# Nanobody substitutions against archaeal ribosomal protein S17e

The target was S17e, a protein of the archaeal 30S ribosomal subunit, and the binder was a nanobody (VHH).

Target sequence: MGKAVPKNVKTRAGILLQVKPELFGAEFEKNKQALGTLGIPFSKTVRNLVTGYITREVKKKANKEKRQQAAKKPVVA

Starting nanobody: QVQLVESGGGLVQAGGSLRLSCAASGSTAGLLSMGWYRQAPGKERELVAAINRGGSALYADSVKGRFTISRDNAKNTVYLQMNSLKPEDTAVYYCNFLFIDLDSPEFKLTLYWGKGTPVTVSS

The site comprised helical residues from target Arg12 to Leu38, the Lys20 loop among them, and the loop from Gly39 to Phe42. The starting nanobody met it with all three CDRs and with framework Tyr37 and Leu47. Numbering runs sequentially along each chain rather than by an antibody scheme, and all substitutions are in the nanobody.

Structures and binding effects alike were computed, not measured, and may be mistaken.

## N52S, E106D and K108G

Introduced into the starting design, N52S, E106D and K108G produced a predicted loss in binding. In CDR2, Asn52 had hydrogen-bonded to the backbone of target Gly36 and rested against Gly39, while CDR3 Glu106 and Lys108 had no stable contacts. The mutant could not be placed reliably. Serine may have been too short for that bond, though the new glycine could also have loosened CDR3. The starting design remained the current lead.

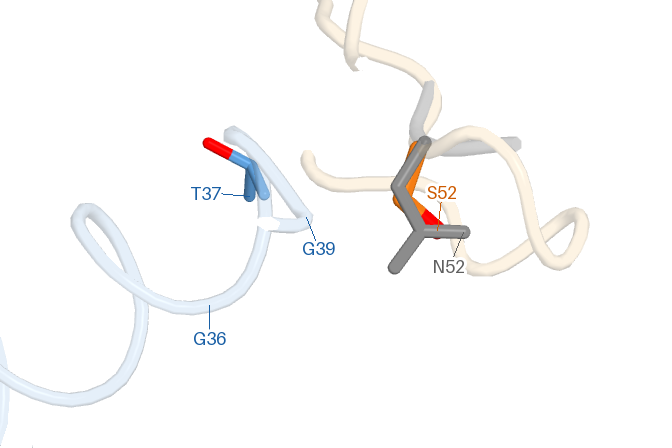
N52S near target Gly36, Thr37 and Gly39, overlaid on the earlier pose, with the old side chain gray, the new one orange and target residues blue. Dashes in these pictures mark polar contacts in a single prediction; the text counts only contacts that most of the models share.

## F107D and K108R

With F107D and K108R, the mutant likely ranked below the current lead, and it was dropped. CDR3 Phe107 had lain against target Arg12, Ile15, Ile40 and Phe42, a largely hydrophobic patch. No dependable pose emerged. Placing a small, charged aspartate there seemed a likelier cause than the conservative change at position 108, which had no lasting contact.

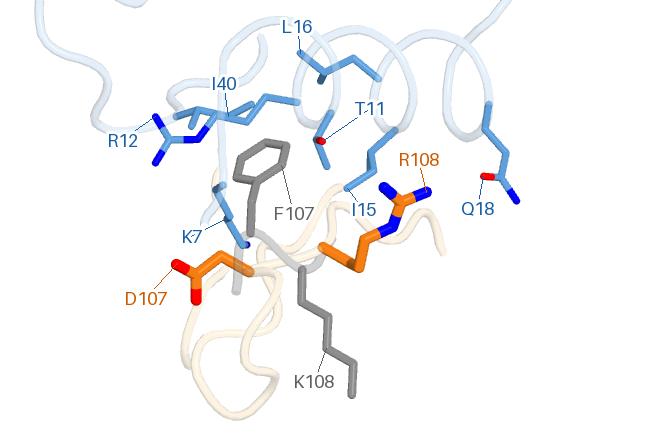
F107D and K108R overlaid on the earlier pose, near target Arg12, Ile15, Leu16 and Ile40.

## S33Y, E106G and L109Y

When S33Y, E106G and L109Y were made, predicted recognition of the target stayed about the same. In CDR1, Tyr33 kept serine's contact with target Leu38 and also reached Lys20 and Leu23. In CDR3, Tyr109 retained target Ile15 but exchanged Leu16 for Val19, and Gly106 just grazed Ile15.

Binder Leu102 gained target Ile40, but binder Leu32 left Gly39 and Ile40, and Leu98 left Leu38. The gains and losses may have cancelled, and the current lead was kept.

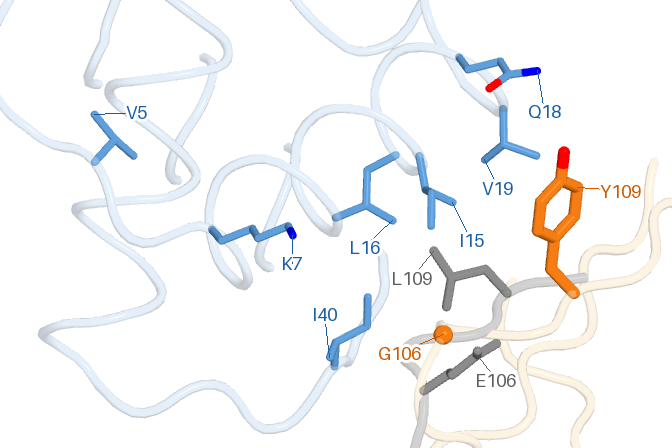
L109Y and E106G near target Ile15, Leu16, Val19 and Ile40.

## P105G, F107Y and L111Y

Once P105G, F107Y and L111Y were introduced, the modelled interaction weakened. Within CDR3, Phe107 had covered the hydrophobic patch, Leu111 had lain on target Val19 and Lys20, and Pro105 had held no contact. The mutant had no trustworthy pose and was set aside. A hydroxyl at 107 may have been costly to bury, but a ring at 111 or a more flexible loop could also have contributed.

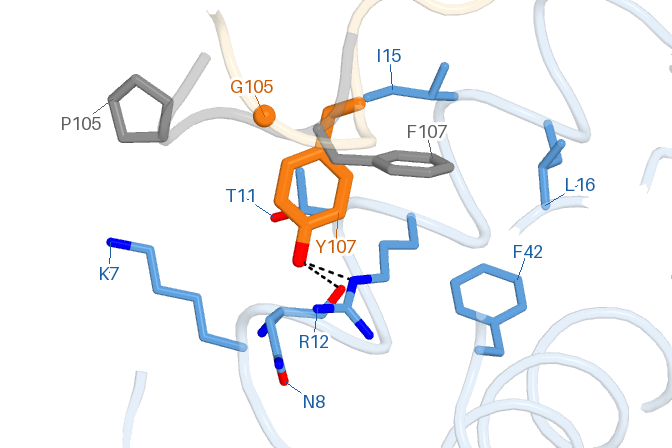
F107Y and P105G near target Arg12, Ile15, Leu16 and Phe42.

## L32S, R53L and I100R

Added to the current lead, L32S, R53L and I100R produced a predicted gain in binding. CDR1 Leu32 had rested on target Gly39 and Ile40, whereas Ser32 hydrogen-bonded to the backbone of Leu38. CDR3 Ile100 had lacked a stable contact, but the longer Arg100 lay along target Ile40 and Pro41. CDR2 position 53 stayed out of contact.

Binder Ser33 also gained a hydrogen bond to the backbone of target Thr37, while Leu58 lost its contact with that threonine. Small polar residues plausibly suited the backbone exposed at this helix end, although no substitution was isolated. This mutant became the current lead.

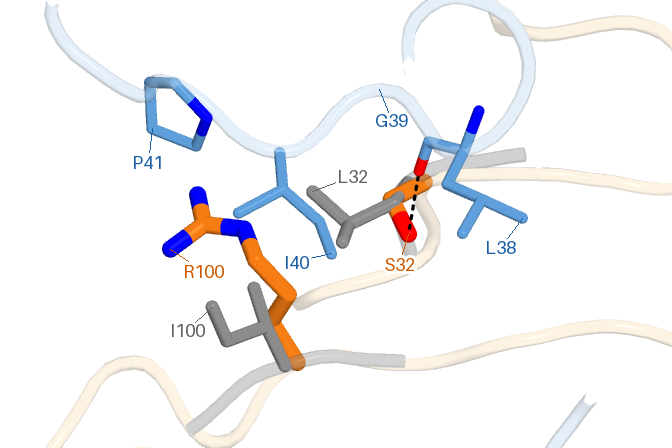
L32S and I100R beside target Leu38, Gly39, Ile40 and Pro41.

## L58I, N96Y and F107Y

With L58I, N96Y and F107Y, the binder likely fell below the current lead, so none was retained. CDR2 Leu58 had been touching target Gln33 and Ala34, and CDR3 Asn96 had hydrogen-bonded to Lys20. The mutant adopted a different pose in which neither replacement held a contact. Tyr107 sat instead against target Ala26, Ala62 and Lys66, hydrogen-bonding to the lysine. These new contacts apparently did not make up for leaving the hydrophobic patch.

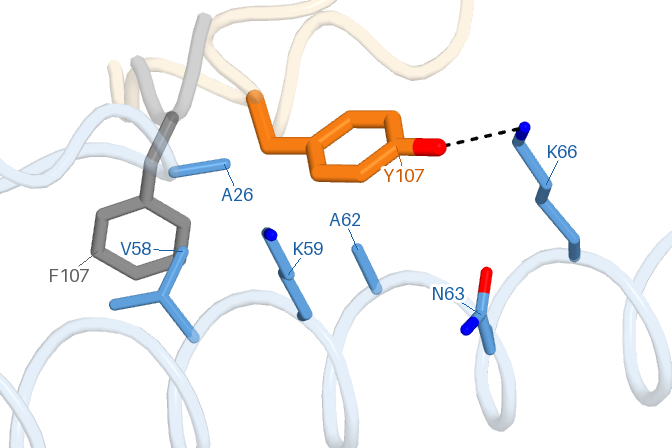
F107Y near target Ala26, Ala62 and Lys66, with the old binder overlaid on the new pose.

## I51A, F107L and L109V

When I51A, F107L and L109V were made, predicted recognition improved. Leu107 held target Arg12, Leu16 and Ile40 but gave up phenylalanine's contacts with Ile15 and Phe42. Val109 touched target Val19 in place of Ile15 and Ile40. CDR2 position 51 only brushed target Thr37, before and after.

Binder Asn52 gained a backbone-to-backbone hydrogen bond with target Thr37, and Leu98 moved from target Leu38 to Lys20. Smaller side chains that were still hydrophobic may have let CDR2 settle closer. All three were carried forward in the new lead.

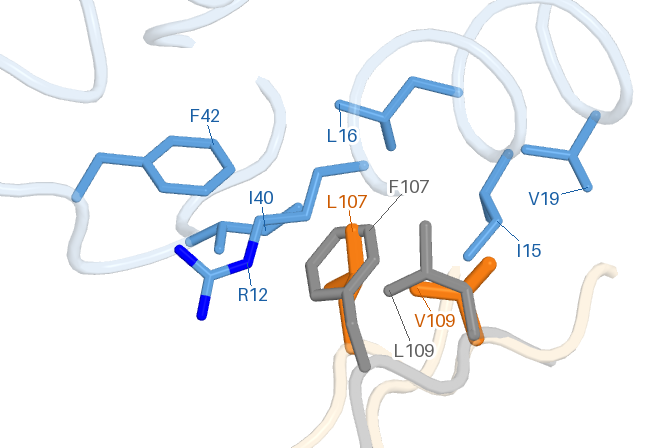
F107L and L109V near target Arg12, Ile15, Leu16, Val19, Ile40 and Phe42.

## N52F and L58A

Once N52F and L58A were introduced, the predicted interaction weakened sharply. Asn52 had hydrogen-bonded to the backbones of target Gly36 and Thr37, and Leu58 had touched Ala34. No reliable pose was found. Phenylalanine, like serine earlier, lacked the amide that probably suited this spot, and alanine may have fallen short of the target helix. The current lead stood.

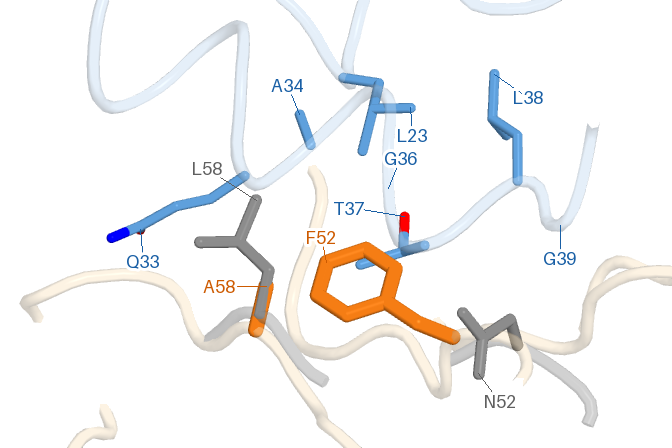
N52F and L58A overlaid on the earlier pose, near target Ala34, Gly36 and Thr37.

## A57V, N96R and R100Y

Introduced together, A57V, N96R and R100Y produced a large predicted loss in binding and were discarded. CDR2 Ala57 had only skimmed target Thr37, while Asn96 had hydrogen-bonded to Lys20 and Arg100 had rested on Pro41. The mutant could not be positioned with confidence. Arginine at 96 could neither accept the lysine's hydrogen bond nor complement its charge, which may have mattered alongside the change at 100.

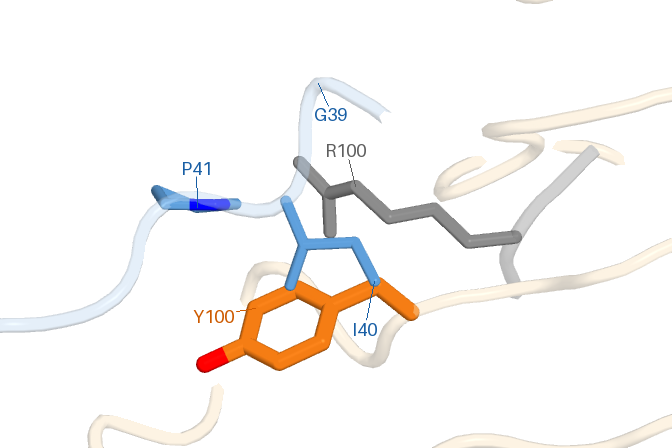
R100Y near target Gly39, Ile40 and Pro41.

## S32D, A51V and N96R

With S32D, A51V and N96R, the mutant likely ranked beneath the current lead, which was retained. Ser32 had hydrogen-bonded to the backbone of target Leu38 and Gly39. In the mutant's altered pose, Asp32 and Val51 had no stable contacts, and Arg96 formed a salt bridge with target Glu22 instead of asparagine's bond to Lys20. Aspartate cannot donate hydrogen bonds as serine does, and the new salt bridge apparently did not offset the losses.

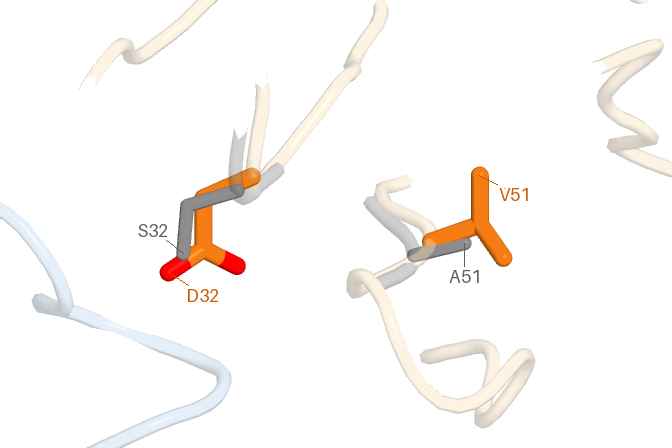
S32D and A51V, with the old binder overlaid on the new pose and no target residue near enough to draw.

## A50R, L98T and L107N

When A50R, L98T and L107N were made, predicted recognition deteriorated greatly. CDR2 Ala50 had sat just within reach of target Leu23 and Thr37, Leu98 had lain on Lys20, and Leu107 had covered Arg12, Leu16 and Ile40. No credible pose remained, and the mutant was dropped. Swapping both leucines for polar residues probably removed useful hydrophobic burial, and arginine may have been too large for position 50.

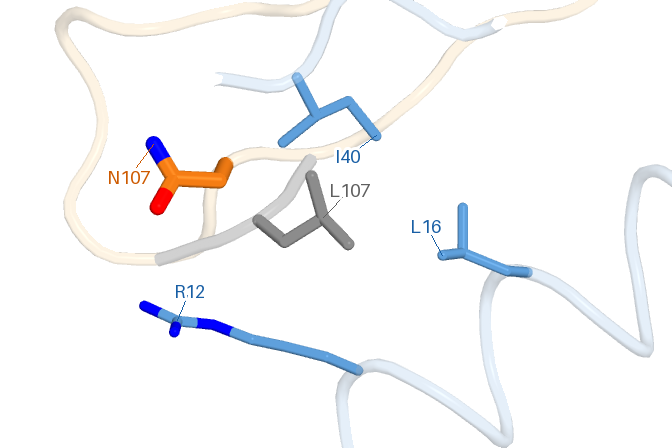
L107N overlaid on the earlier pose, near target Arg12, Leu16 and Ile40.

## S32D, S56L and R100Y

Once S32D, S56L and R100Y were introduced, the modelled interaction became much weaker. The substitutions replaced the hydroxyl of Ser32 at the target backbone and the arginine on target Pro41. They also enlarged CDR2 Ser56, which had only grazed target Gly36 and Thr37. With no dependable pose, the cause could not be assigned, though the first two had each appeared in a poorer mutant before. The lead was unchanged.

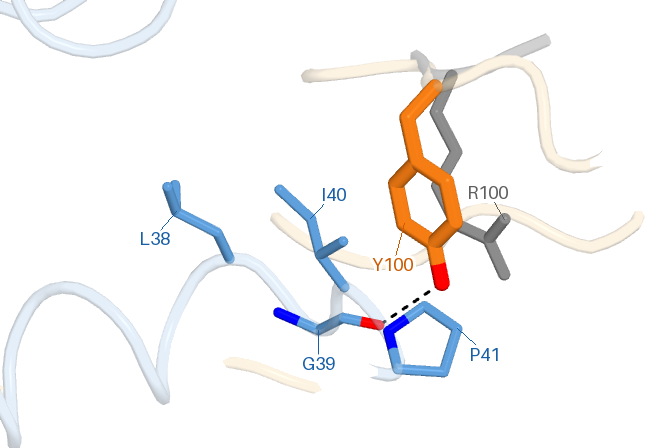
R100Y near target Leu38, Gly39, Ile40 and Pro41.

## S33L, A51Y and R100I

Placed in the current lead, S33L, A51Y and R100I produced a steep predicted loss in binding. Ser33 had hydrogen-bonded to the backbone of target Thr37 and touched Leu38, Ala51 had brushed Thr37, and Arg100 had contacted Pro41. The mutant had no reliable pose and was not kept. Bulk at 33 was an incomplete explanation, since tyrosine had been tolerated earlier, but that was before the serine's hydrogen bond had formed.

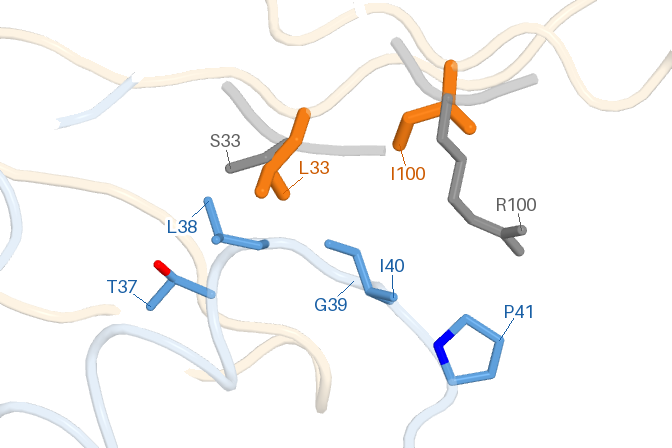
S33L and R100I overlaid on the earlier pose, near target Thr37, Leu38, Ile40 and Pro41.

## S32W and R100V

With S32W and R100V, the binder likely ranked far below the current lead, and both were rejected. Ser32 and Arg100 had together held the target stretch from Leu38 to Pro41, and the mutant could not be placed confidently. Tryptophan may have crowded the backbone that serine bonded to, while valine was probably too short to reach the proline.

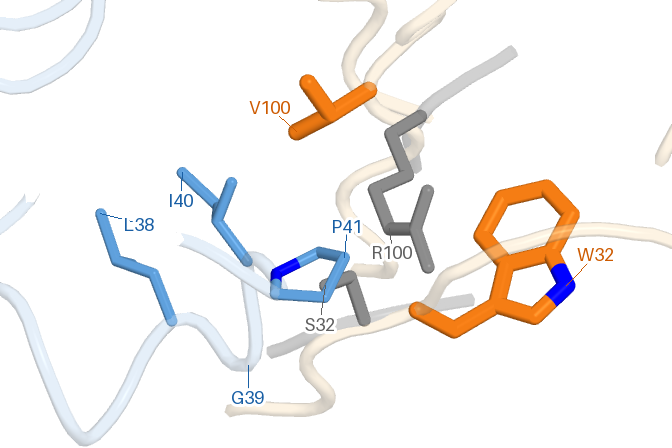
S32W and R100V near target Leu38, Gly39, Ile40 and Pro41.

## V109L and L111E

When V109L and L111E were made, predicted recognition improved. Restored Leu109 contacted target Ile15 and Ile40 rather than Val19. Glu111 kept leucine's contact with Val19 and formed a salt bridge with target Lys20, so it plausibly matched both the nonpolar surface and the neighboring charge.

Binder Tyr37 gained a hydrogen bond to target Glu22, Leu98 regained Leu38, and Ser32 traded its bond to Gly39 for simple contact. Salt bridges from binder Arg45 to target Glu22 and from binder Asp61 to target Lys30 disappeared. The pair was carried forward as the current lead.

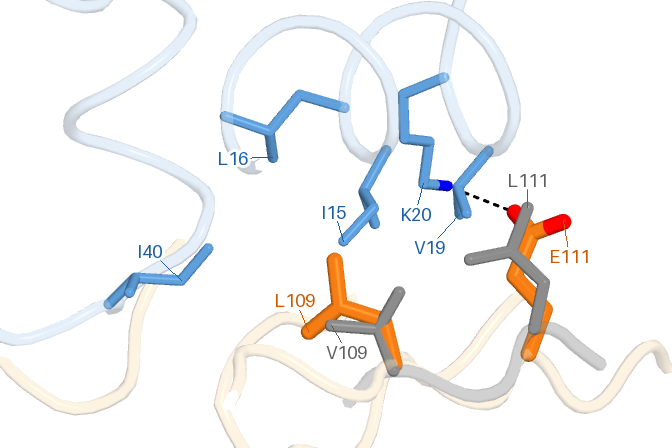
V109L and L111E near target Ile15, Val19, Lys20 and Ile40.

## S56H and R100L

Once S56H and R100L were introduced, the predicted interaction weakened. His56 lay against target Gly36, where serine had only brushed Thr37, and Leu100 touched target Ile40 instead of Pro41. The salt bridges of binder Arg45 and Asp61 returned, but Tyr37 lost its bond to target Glu22 and Leu109 lost Ile40. Those salt bridges thus seemed a poor guide to rank. The current lead was kept.

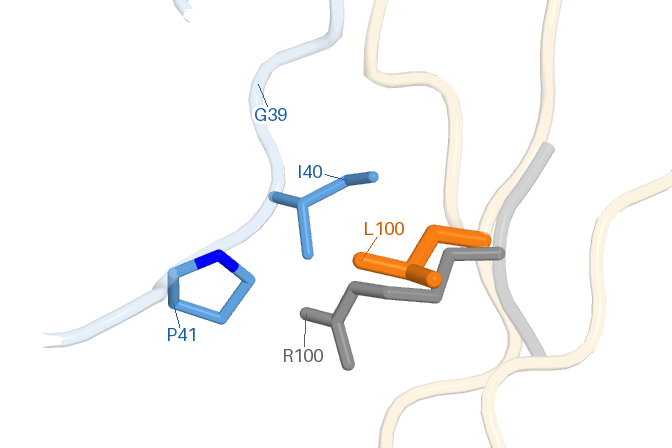
R100L near target Gly39, Ile40 and Pro41.

## The final design

The best design carried L32S, I51A, R53L, I100R, F107L and L111E. Its predicted binding ranked far above that of the start, with moderate confidence in the modelled interface.

Final nanobody: QVQLVESGGGLVQAGGSLRLSCAASGSTAGLSSMGWYRQAPGKERELVAAANLGGSALYADSVKGRFTISRDNAKNTVYLQMNSLKPEDTAVYYCNFLFRDLDSPELKLTEYWGKGTPVTVSS

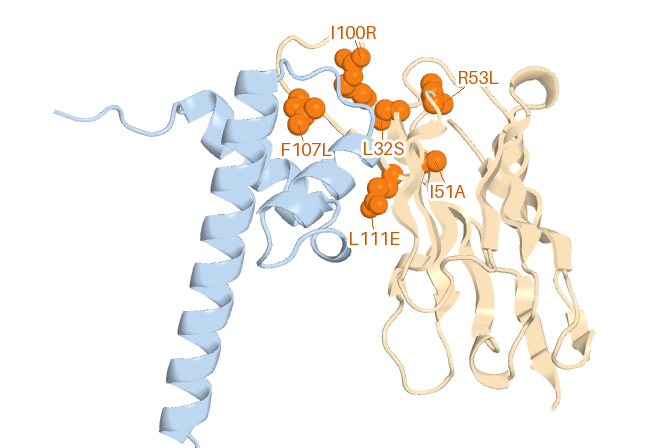
The final complex, with the target pale blue, the binder pale orange and side chains that differ from the start as orange spheres.

## What the target wants from a binder

Because substitutions came in groups, these preferences are inferences. On the patch formed by target Arg12, Ile15, Leu16 and Ile40, the predictions favored hydrophobic side chains, ending with leucine at binder positions 107 and 109. Position 109 tolerated valine and tyrosine, whereas every mutant with aspartate, asparagine or tyrosine at 107 fared worse. Binder Leu47, Leu58 and Leu98 supplied further nonpolar contact with the target's Leu23, Gln33 and Ala34, and Leu38, respectively.

Along the target backbone from Gly36 to Gly39, the predictions favored small hydrogen-bonding residues: binder Ser32, Ser33 and Asn52. Target Lys20 was best served by hydrogen-bond acceptors and negative charge, from binder Tyr37, Asn96 and Glu111. At position 100, the long arginine side chain reached target Pro41, and every mutant that replaced it ranked lower.

The models argued against aspartate or tryptophan at 32, serine or phenylalanine at 52, and arginine or tyrosine at 96. They also gave no support to added bulk at CDR2 positions 50, 51, 56 and 57, which lay close to target Thr37.